User: Which surface does my 76-residue minibinder cover? Its target is the azaphilone pigments biosynthesis cluster protein L N-terminal domain-containing protein from Botryosphaeriaceae.

Target: MDGLSGAASVAGIVSLSVQLAESIQKICKFLSALKHASSDVEDFIDDLEVLCYVLADIQRCEEIFGPQPATAKAIMRCRRQVQALENMVLQLDKEMKSERKRRRGQAMVKAVLKADRVKEFRTKISEAKETLSLALQSSSSRV

Starting binder: DDEEDDKKMAESLLKQAKESVKENAEEASEEQKARVEFFQKAVKEREEELKKGAGFPLVISLLALLFDLFLFSFSL

Predicted complex (target, then binder):
């Protein structure tokens, strides 16, 4: 209970941001492998890749400027949701790789990746990027 | 055998949805409690459907619910 327990140190924040980036990369890899993906899905992949770049910048900034509570809070807010999404994507990937069940996997993906859901995810990811970018600006201004 | 696979998938998705609703309920603000109650009812309804027998439509319904829960959790 000493301040921000668990994730407040530079090592803790870097570890969480690496885990989050790894989860996002797995989601992107799955989405990129989908055939006939809509332009909405391709834009979503781009948004996720930009978020990974922001997380890489956070890792560098934390190593240079030291721990930032706002950054830790922003990363912890996103981690649980992204981890749960990764778990679902892994299940969908298993269905899609089964030659006997690929049609069922395609139907499952179609149900999840409807246009309105993809657009809402893009909004959520944009908000997360904005939050993390503000935390980065706060860190770099502490000269 | 698709029917056994549907049952296993539905059970897994229902477990994930129950865990997600519980976590969201613990973090929800007072303004968000009505939406949490909506998700609680939706999970309970799918649980009752599973007891009657799982099919591919239930798997689809649970996937959609789980994604809606993910979207909601980003708002917390």
């Amino acid at each position: 209970m000493d301040g921000l327990s668990g994730a407040a140190s530079v090592a803790g924040i870097v570890s969480l941001s690496v885990q989050l980036a790894e989860s996002i990369q797995k989601i992107c890899k799955f989405l990129s492998a989908l055939k006939h993906a809509s332009s909405d899905v391709e834009d979503f992949i781009d948004d996720l890749e930009v978020l990974c770049y922001v997380l890489a910048d956070i890792q560098r900034c934390e190593e240079i400027f030291g721990p930032q509570p706002a950054t830790a809070k922003a990363i912890m807010r996103c981690r649980r949701q992204v981890q749960a999404l990764e778990n679902m994507v892994l299940q969908l990937d298993k269905e899609m790789k089964s030659e006997r069940k690929r049609r069922r996997g395609q139907a499952m993906v179609k149900a999840v990746l409807k246009a309105d859901r993809v657009k809402e995810f893009r909004t959520k990811i944009s908000e997360a990027k904005e939050t993390l970018s503000l935390a980065l600006q706060s860190s770099s201004s502490r000269v | 055998d698709d029917e056994e696979d549907d049952k296993k998938m539905a059970e897994s998705l229902l477990k994930q949805a129950k865990e997600s609703v519980k976590e969201n309920a613990e973090e929800a603000s007072e303004e968000q409690k009505a939406r949490v109650e909506f998700f609680q009812k939706a999970v309970k309804e799918r649980e009752e459907e599973l007891k009657k027998g799982a099919g591919f439509p239930l798997v689809i319904s649970l996937l959609a619910l789980l994604f809606d829960l993910f979207l909601f959790s980003f708002s917390l």

Reply: Its first and third helices cover a helical face where the target's hydrophobic Leu85, Met88, Met108, Val112 and Phe121 are bordered by charged residues, including Arg80, Arg104 and Arg117. Every structure and binding outcome here is computed, not measured.

User: What's the effect of L13F with L63M on binding?

Reply: Positive, as predicted. In the binder's first helix, Leu13 has no steady contact, whereas Phe13 reaches target Met88 and Gln91. In the third, Met63 keeps leucine's partners and adds target Leu92. Either mutation may improve hydrophobic packing. This candidate becomes the parent sequence.

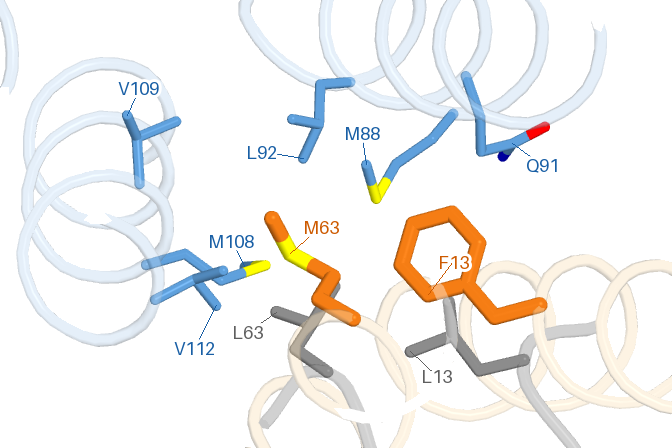
L13F and L63M near target Met88, Gln91 and Leu92, with old side chains gray, new ones orange and target residues blue. Dashes in these pictures mark polar contacts in a single prediction; the description keeps to bonds found in a majority of the models.

User: Would Q16M with A64S tighten or loosen the grip?

Reply: Tighten it, the predictions say. Binder Gln16 only grazes target Asn87 and Met88, while the less polar methionine settles against both. Position 64 stays marginal, so Met16 is the likelier contributor, though it isn't tested alone. Both mutations join the parent sequence.

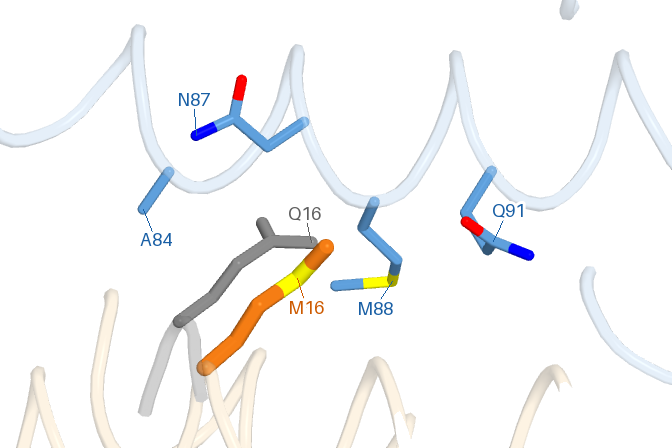
Q16M beside target Asn87 and Met88.

User: Does the S12K, F13L candidate retain less affinity than the parent sequence?

Reply: Yes, far less predicted affinity. Binder Leu13 gives up the ring's packing against target Met88, Gln91 and Leu92, and Lys12 only brushes Gln91, where serine rests. The lost ring plausibly matters, and neither mutation is kept.

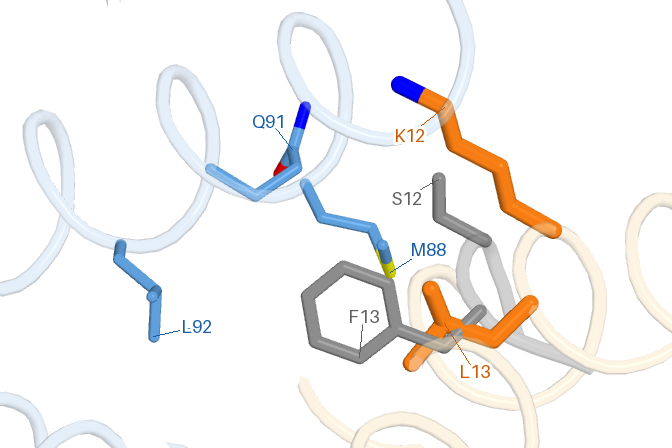
S12K and F13L near target Met88, Gln91 and Leu92.

User: Is it true that E23V, F56M, F70P and L71Q would leave binding unaffected?

Reply: Yes, predicted binding is essentially unaffected. Binder Pro70 loses phenylalanine's contacts with target Gln81, Val82, Leu85 and Phe121, while Gln71 gains a hydrogen bond to target Glu120. Binder Met56 still meets target Met108, and position 23 is peripheral. The contacts don't explain this tolerance, especially of a helix-breaking proline. The parent sequence stands.

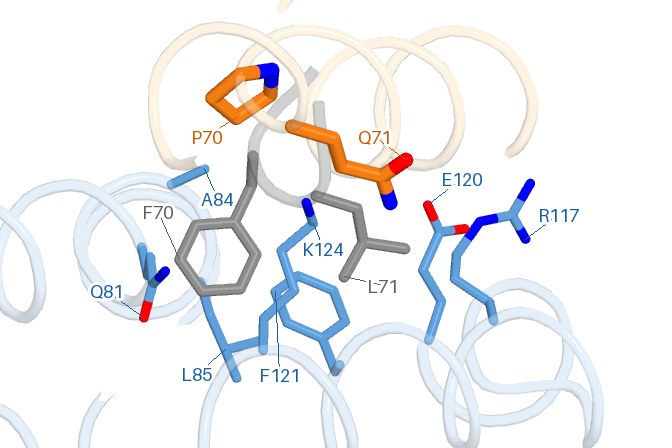
F70P and L71Q near target Leu85, Glu120 and Phe121.

User: I'm considering ordering M16Q, I60V, M63L and S64H together. Does that bind better or worse?

Reply: Far worse, by prediction. Binder His64 gains a hydrogen bond to target Arg117, but Gln16 and Val60 make only glancing contact, and Leu63 loses target Leu92. Removing both methionines may be the main cost. None carries forward.

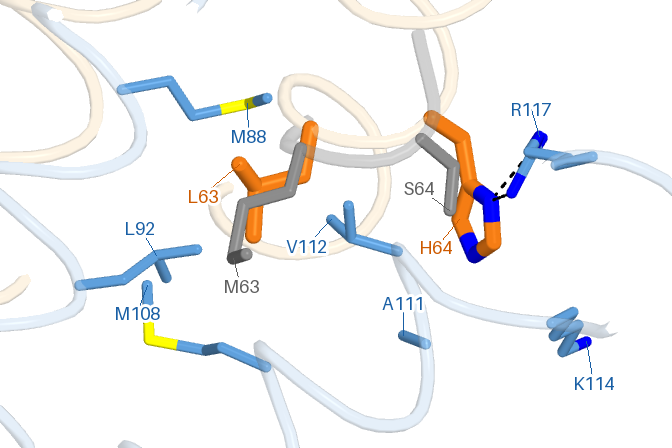
M63L and S64H near target Leu92, Ala111 and Arg117.

User: How would binding shift with F13R and L71I?

Reply: It is predicted to weaken sharply, so both are dropped. The binder cannot be placed reliably, leaving its new contacts unknown. Arginine's charge may be unwelcome where binder Phe13 meets target Met88 and Leu92, but changing Leu71, beside target Phe121, could also contribute.

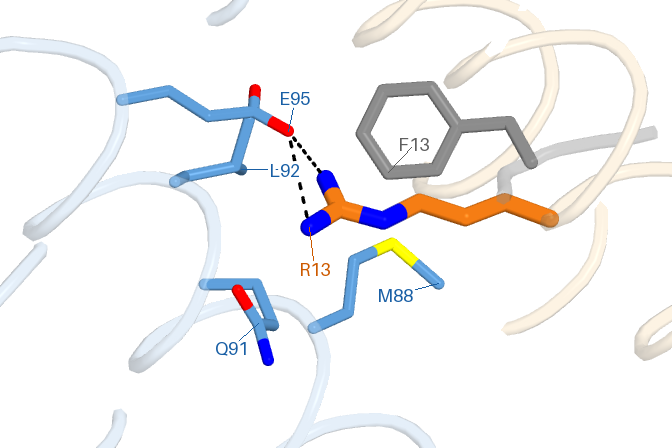
F13R with target Met88, Gln91, Leu92 and Glu95.

User: What effect do M16F and I60F have on binding?

Reply: A negative one, as modelled. Binder Phe16 keeps methionine's partners, and Phe60 adds target Val112 to Met108 and Ala111. Elsewhere, binder Asp2 loses its salt bridge to target Arg104, so the bulkier rings may shift the fit. The parent sequence stays.

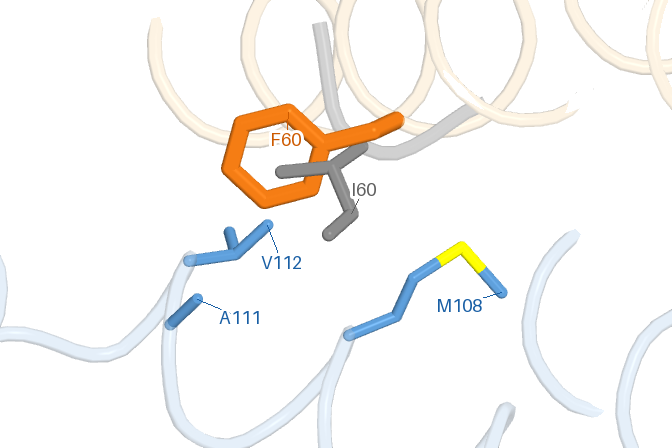
I60F beside target Met108, Ala111 and Val112.

User: Would E27D with V59Y tighten or loosen the hold?

Reply: Loosen it, according to the predictions. Binder Tyr59 reaches target Leu92 as well as valine's partner Met108, but the shorter Asp27 loses the salt bridge to target Arg80. Binder Met9 also leaves Met108, perhaps crowded out by tyrosine. Neither mutation is kept.

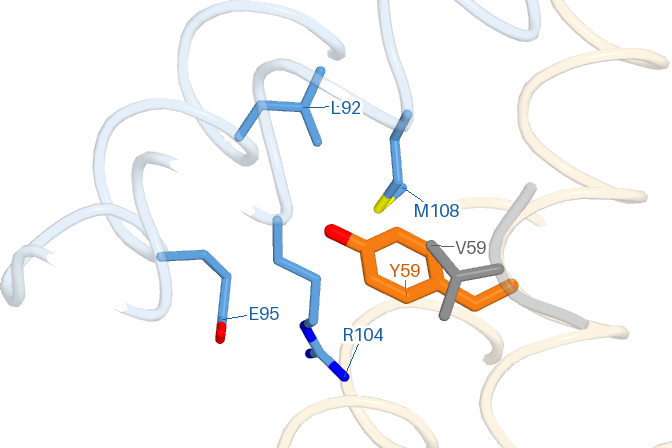
V59Y near target Leu92 and Met108.

User: Does the M16F, F70R candidate retain less affinity?

Reply: Yes, its computed affinity is far lower. Binder Phe16 this time loses steady contact, and Arg70 leaves the ring's site around target Val82, Leu85 and Phe121 for Ala84 and Met88. Since a candidate with Pro70 holds up, charge on this hydrophobic patch may matter more than the missing ring. Both mutations are discarded.

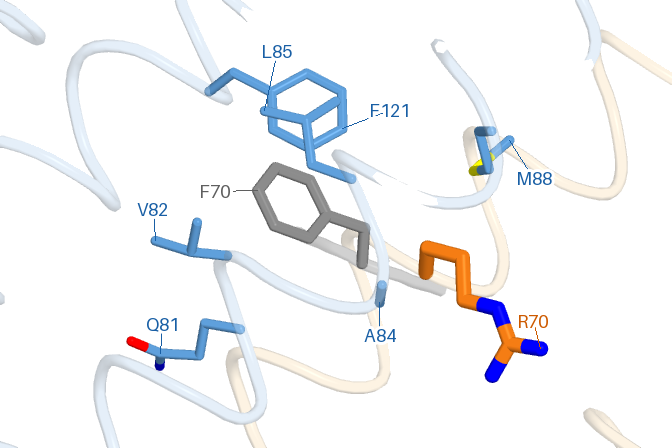
F70R near target Ala84, Leu85, Met88 and Phe121.

User: Is it true that D6K with F13T would leave binding unchanged?

Reply: No, predicted binding drops steeply. Binder Lys6 replaces a salt bridge to target Arg104 with a like charge, and the small Thr13 loses target Met88 and Leu92, only skimming Gln91. Either could hurt, and the parent sequence remains.

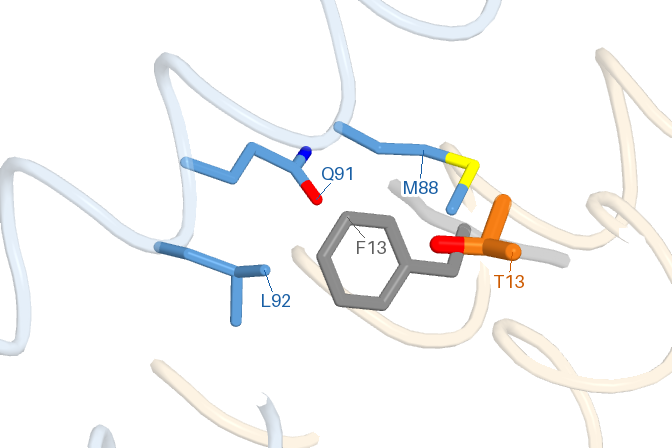
F13T beside target Met88, Gln91 and Leu92.

User: If I order the D6W, M9V, F13W, M16V candidate, should I expect better or worse binding?

Reply: Neither; it is predicted to be about the same. Binder Trp6 trades the salt bridge for packing on target Leu92, Glu95 and Lys101, while Trp13 keeps target Met88 and hydrogen-bonds to Gln91. These large rings may offset packing lost by the smaller Val9 and Val16. The candidate isn't adopted.

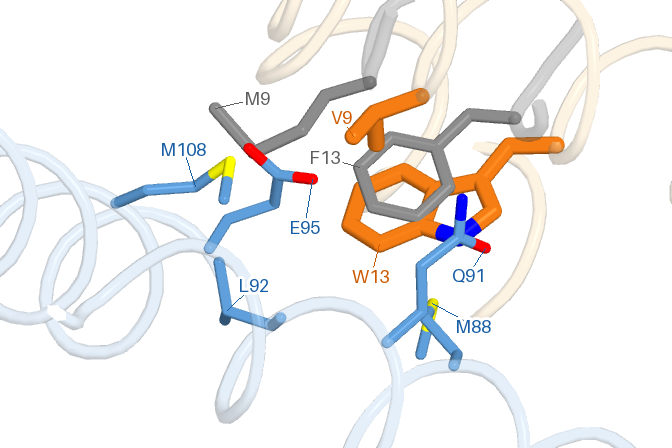
F13W and M9V near target Met88, Gln91 and Glu95.

User: How would binding shift with E27I, V59I, D68E and F70L?

Reply: The predictions suggest no real shift. Binder Ile27 forfeits the salt bridge to target Arg80, but the other mutations are conservative: Ile59 keeps target Met108, Glu68 still pairs with target Arg117, and Leu70 retains target Gln81 and Phe121. The parent sequence is unchanged.

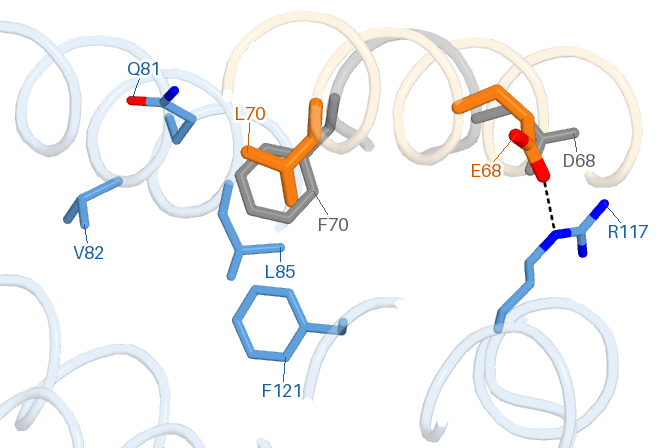
F70L and D68E near target Gln81, Arg117 and Phe121.

User: What's the effect of D6N, F13L, F56I and F67Y?

Reply: Strongly negative, as computed. Binder Leu13 again loses the ring's packing, Asn6 reduces the salt bridge with target Arg104 to a hydrogen bond, and Ile56 loses target Met108. The more polar Tyr67 loses target Phe44, Leu85 and Leu113. No single mutation can be blamed, and none is kept.

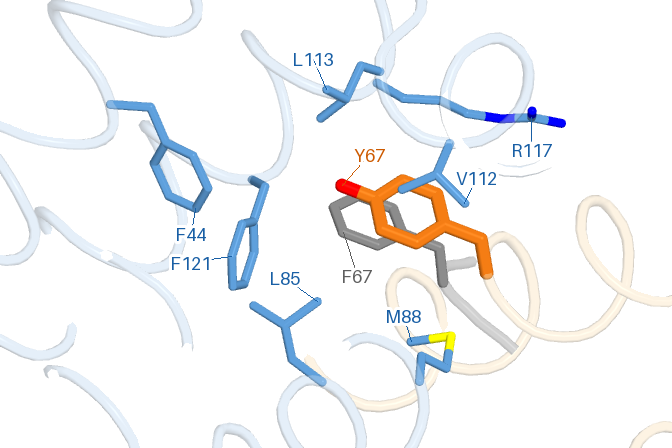
F67Y among target Phe44, Leu85, Val112 and Leu113.

User: Would M9F, S20N, E30P and I60V tighten or loosen the grip?

Reply: They are predicted to tighten it. Binder Phe9 keeps methionine's partners, target Glu95 and Met108, and adds Gln91 and Leu92. Binder Asn20 now grazes the target, position 30 in the second helix stays clear, and Val60 keeps isoleucine's contacts. The ring's broader packing is a plausible but unisolated cause. All four enter the parent sequence.

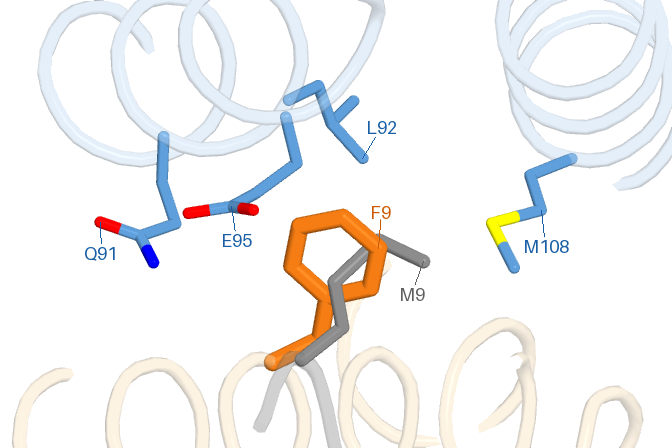
M9F beside target Gln91, Leu92, Glu95 and Met108.

User: Does the F9Y, L71Y candidate retain less affinity than that parent sequence?

Reply: Yes, predicted affinity falls. Both tyrosines keep their predecessors' partners, so those contacts don't explain it. The hydroxyls may be awkward to bury, and elsewhere binder Glu27 loses a salt bridge to target Arg77. Neither carries forward.

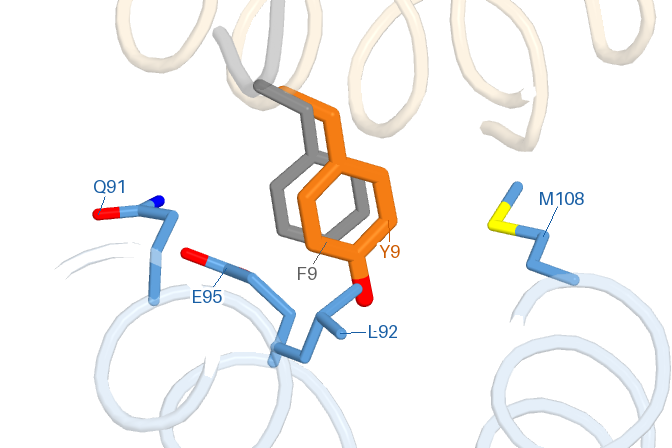
F9Y beside target Gln91, Leu92, Glu95 and Met108.

User: Is it true that V21A with P57A would leave binding unaffected?

Reply: Yes, essentially, in the predictions. Neither binder position touches the target steadily before or after, which fits that result despite some contacts shifting elsewhere. The parent sequence stands.

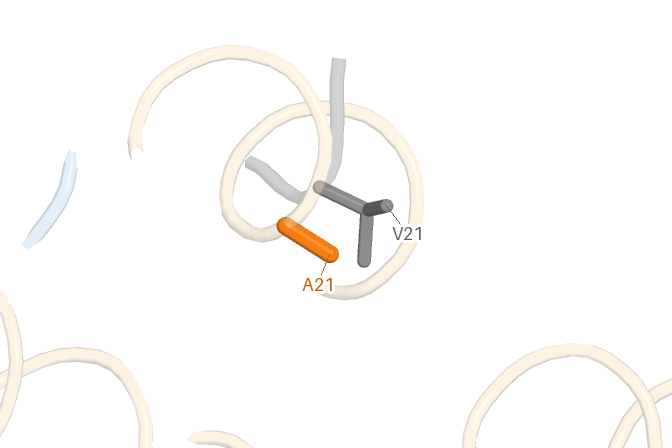
V21A, with no target residue close enough to draw.

User: Which design comes out best overall?

Reply: The one carrying M9F, L13F, Q16M, S20N, E30P, I60V, L63M and A64S. It is predicted to bind far better than the start, with a confidently modelled interface.

Final binder: DDEEDDKKFAESFLKMAKENVKENAEEASPEQKARVEFFQKAVKEREEELKKGAGFPLVVSLMSLLFDLFLFSFSL

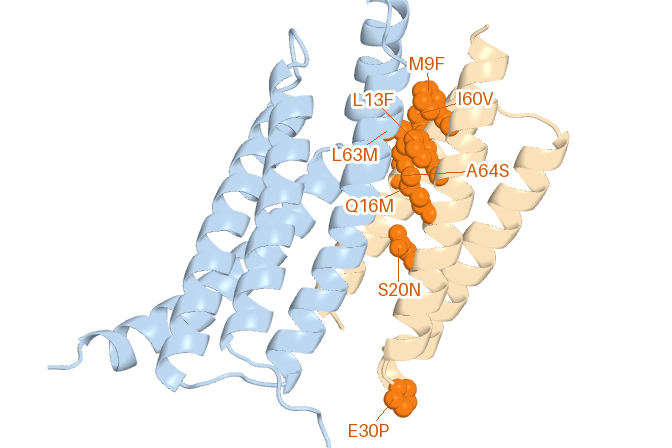
The final complex, with the target pale blue, the binder pale orange and the mutated side chains as orange spheres.

User: What does this target want from a binder?

Reply: The predictions favor hydrophobic cover over target Met88, Leu92 and Met108, supplied by binder Phe9, an aromatic ring at 13, and methionines at 16 and 63. Binder Phe67 and Phe70 extend that cover, though position 70 tolerates some uncharged replacements. At the rim, they favor acidic side chains, with binder Asp2 and Asp6 facing target Arg104, and Asp68 facing target Arg117.

They disfavor candidates with leucine, threonine or arginine at binder position 13, lysine at 6, arginine at 70, phenylalanine at 16 or 60, or the tyrosines tried along the interface. Because every candidate combines mutations, each single-position preference remains an inference.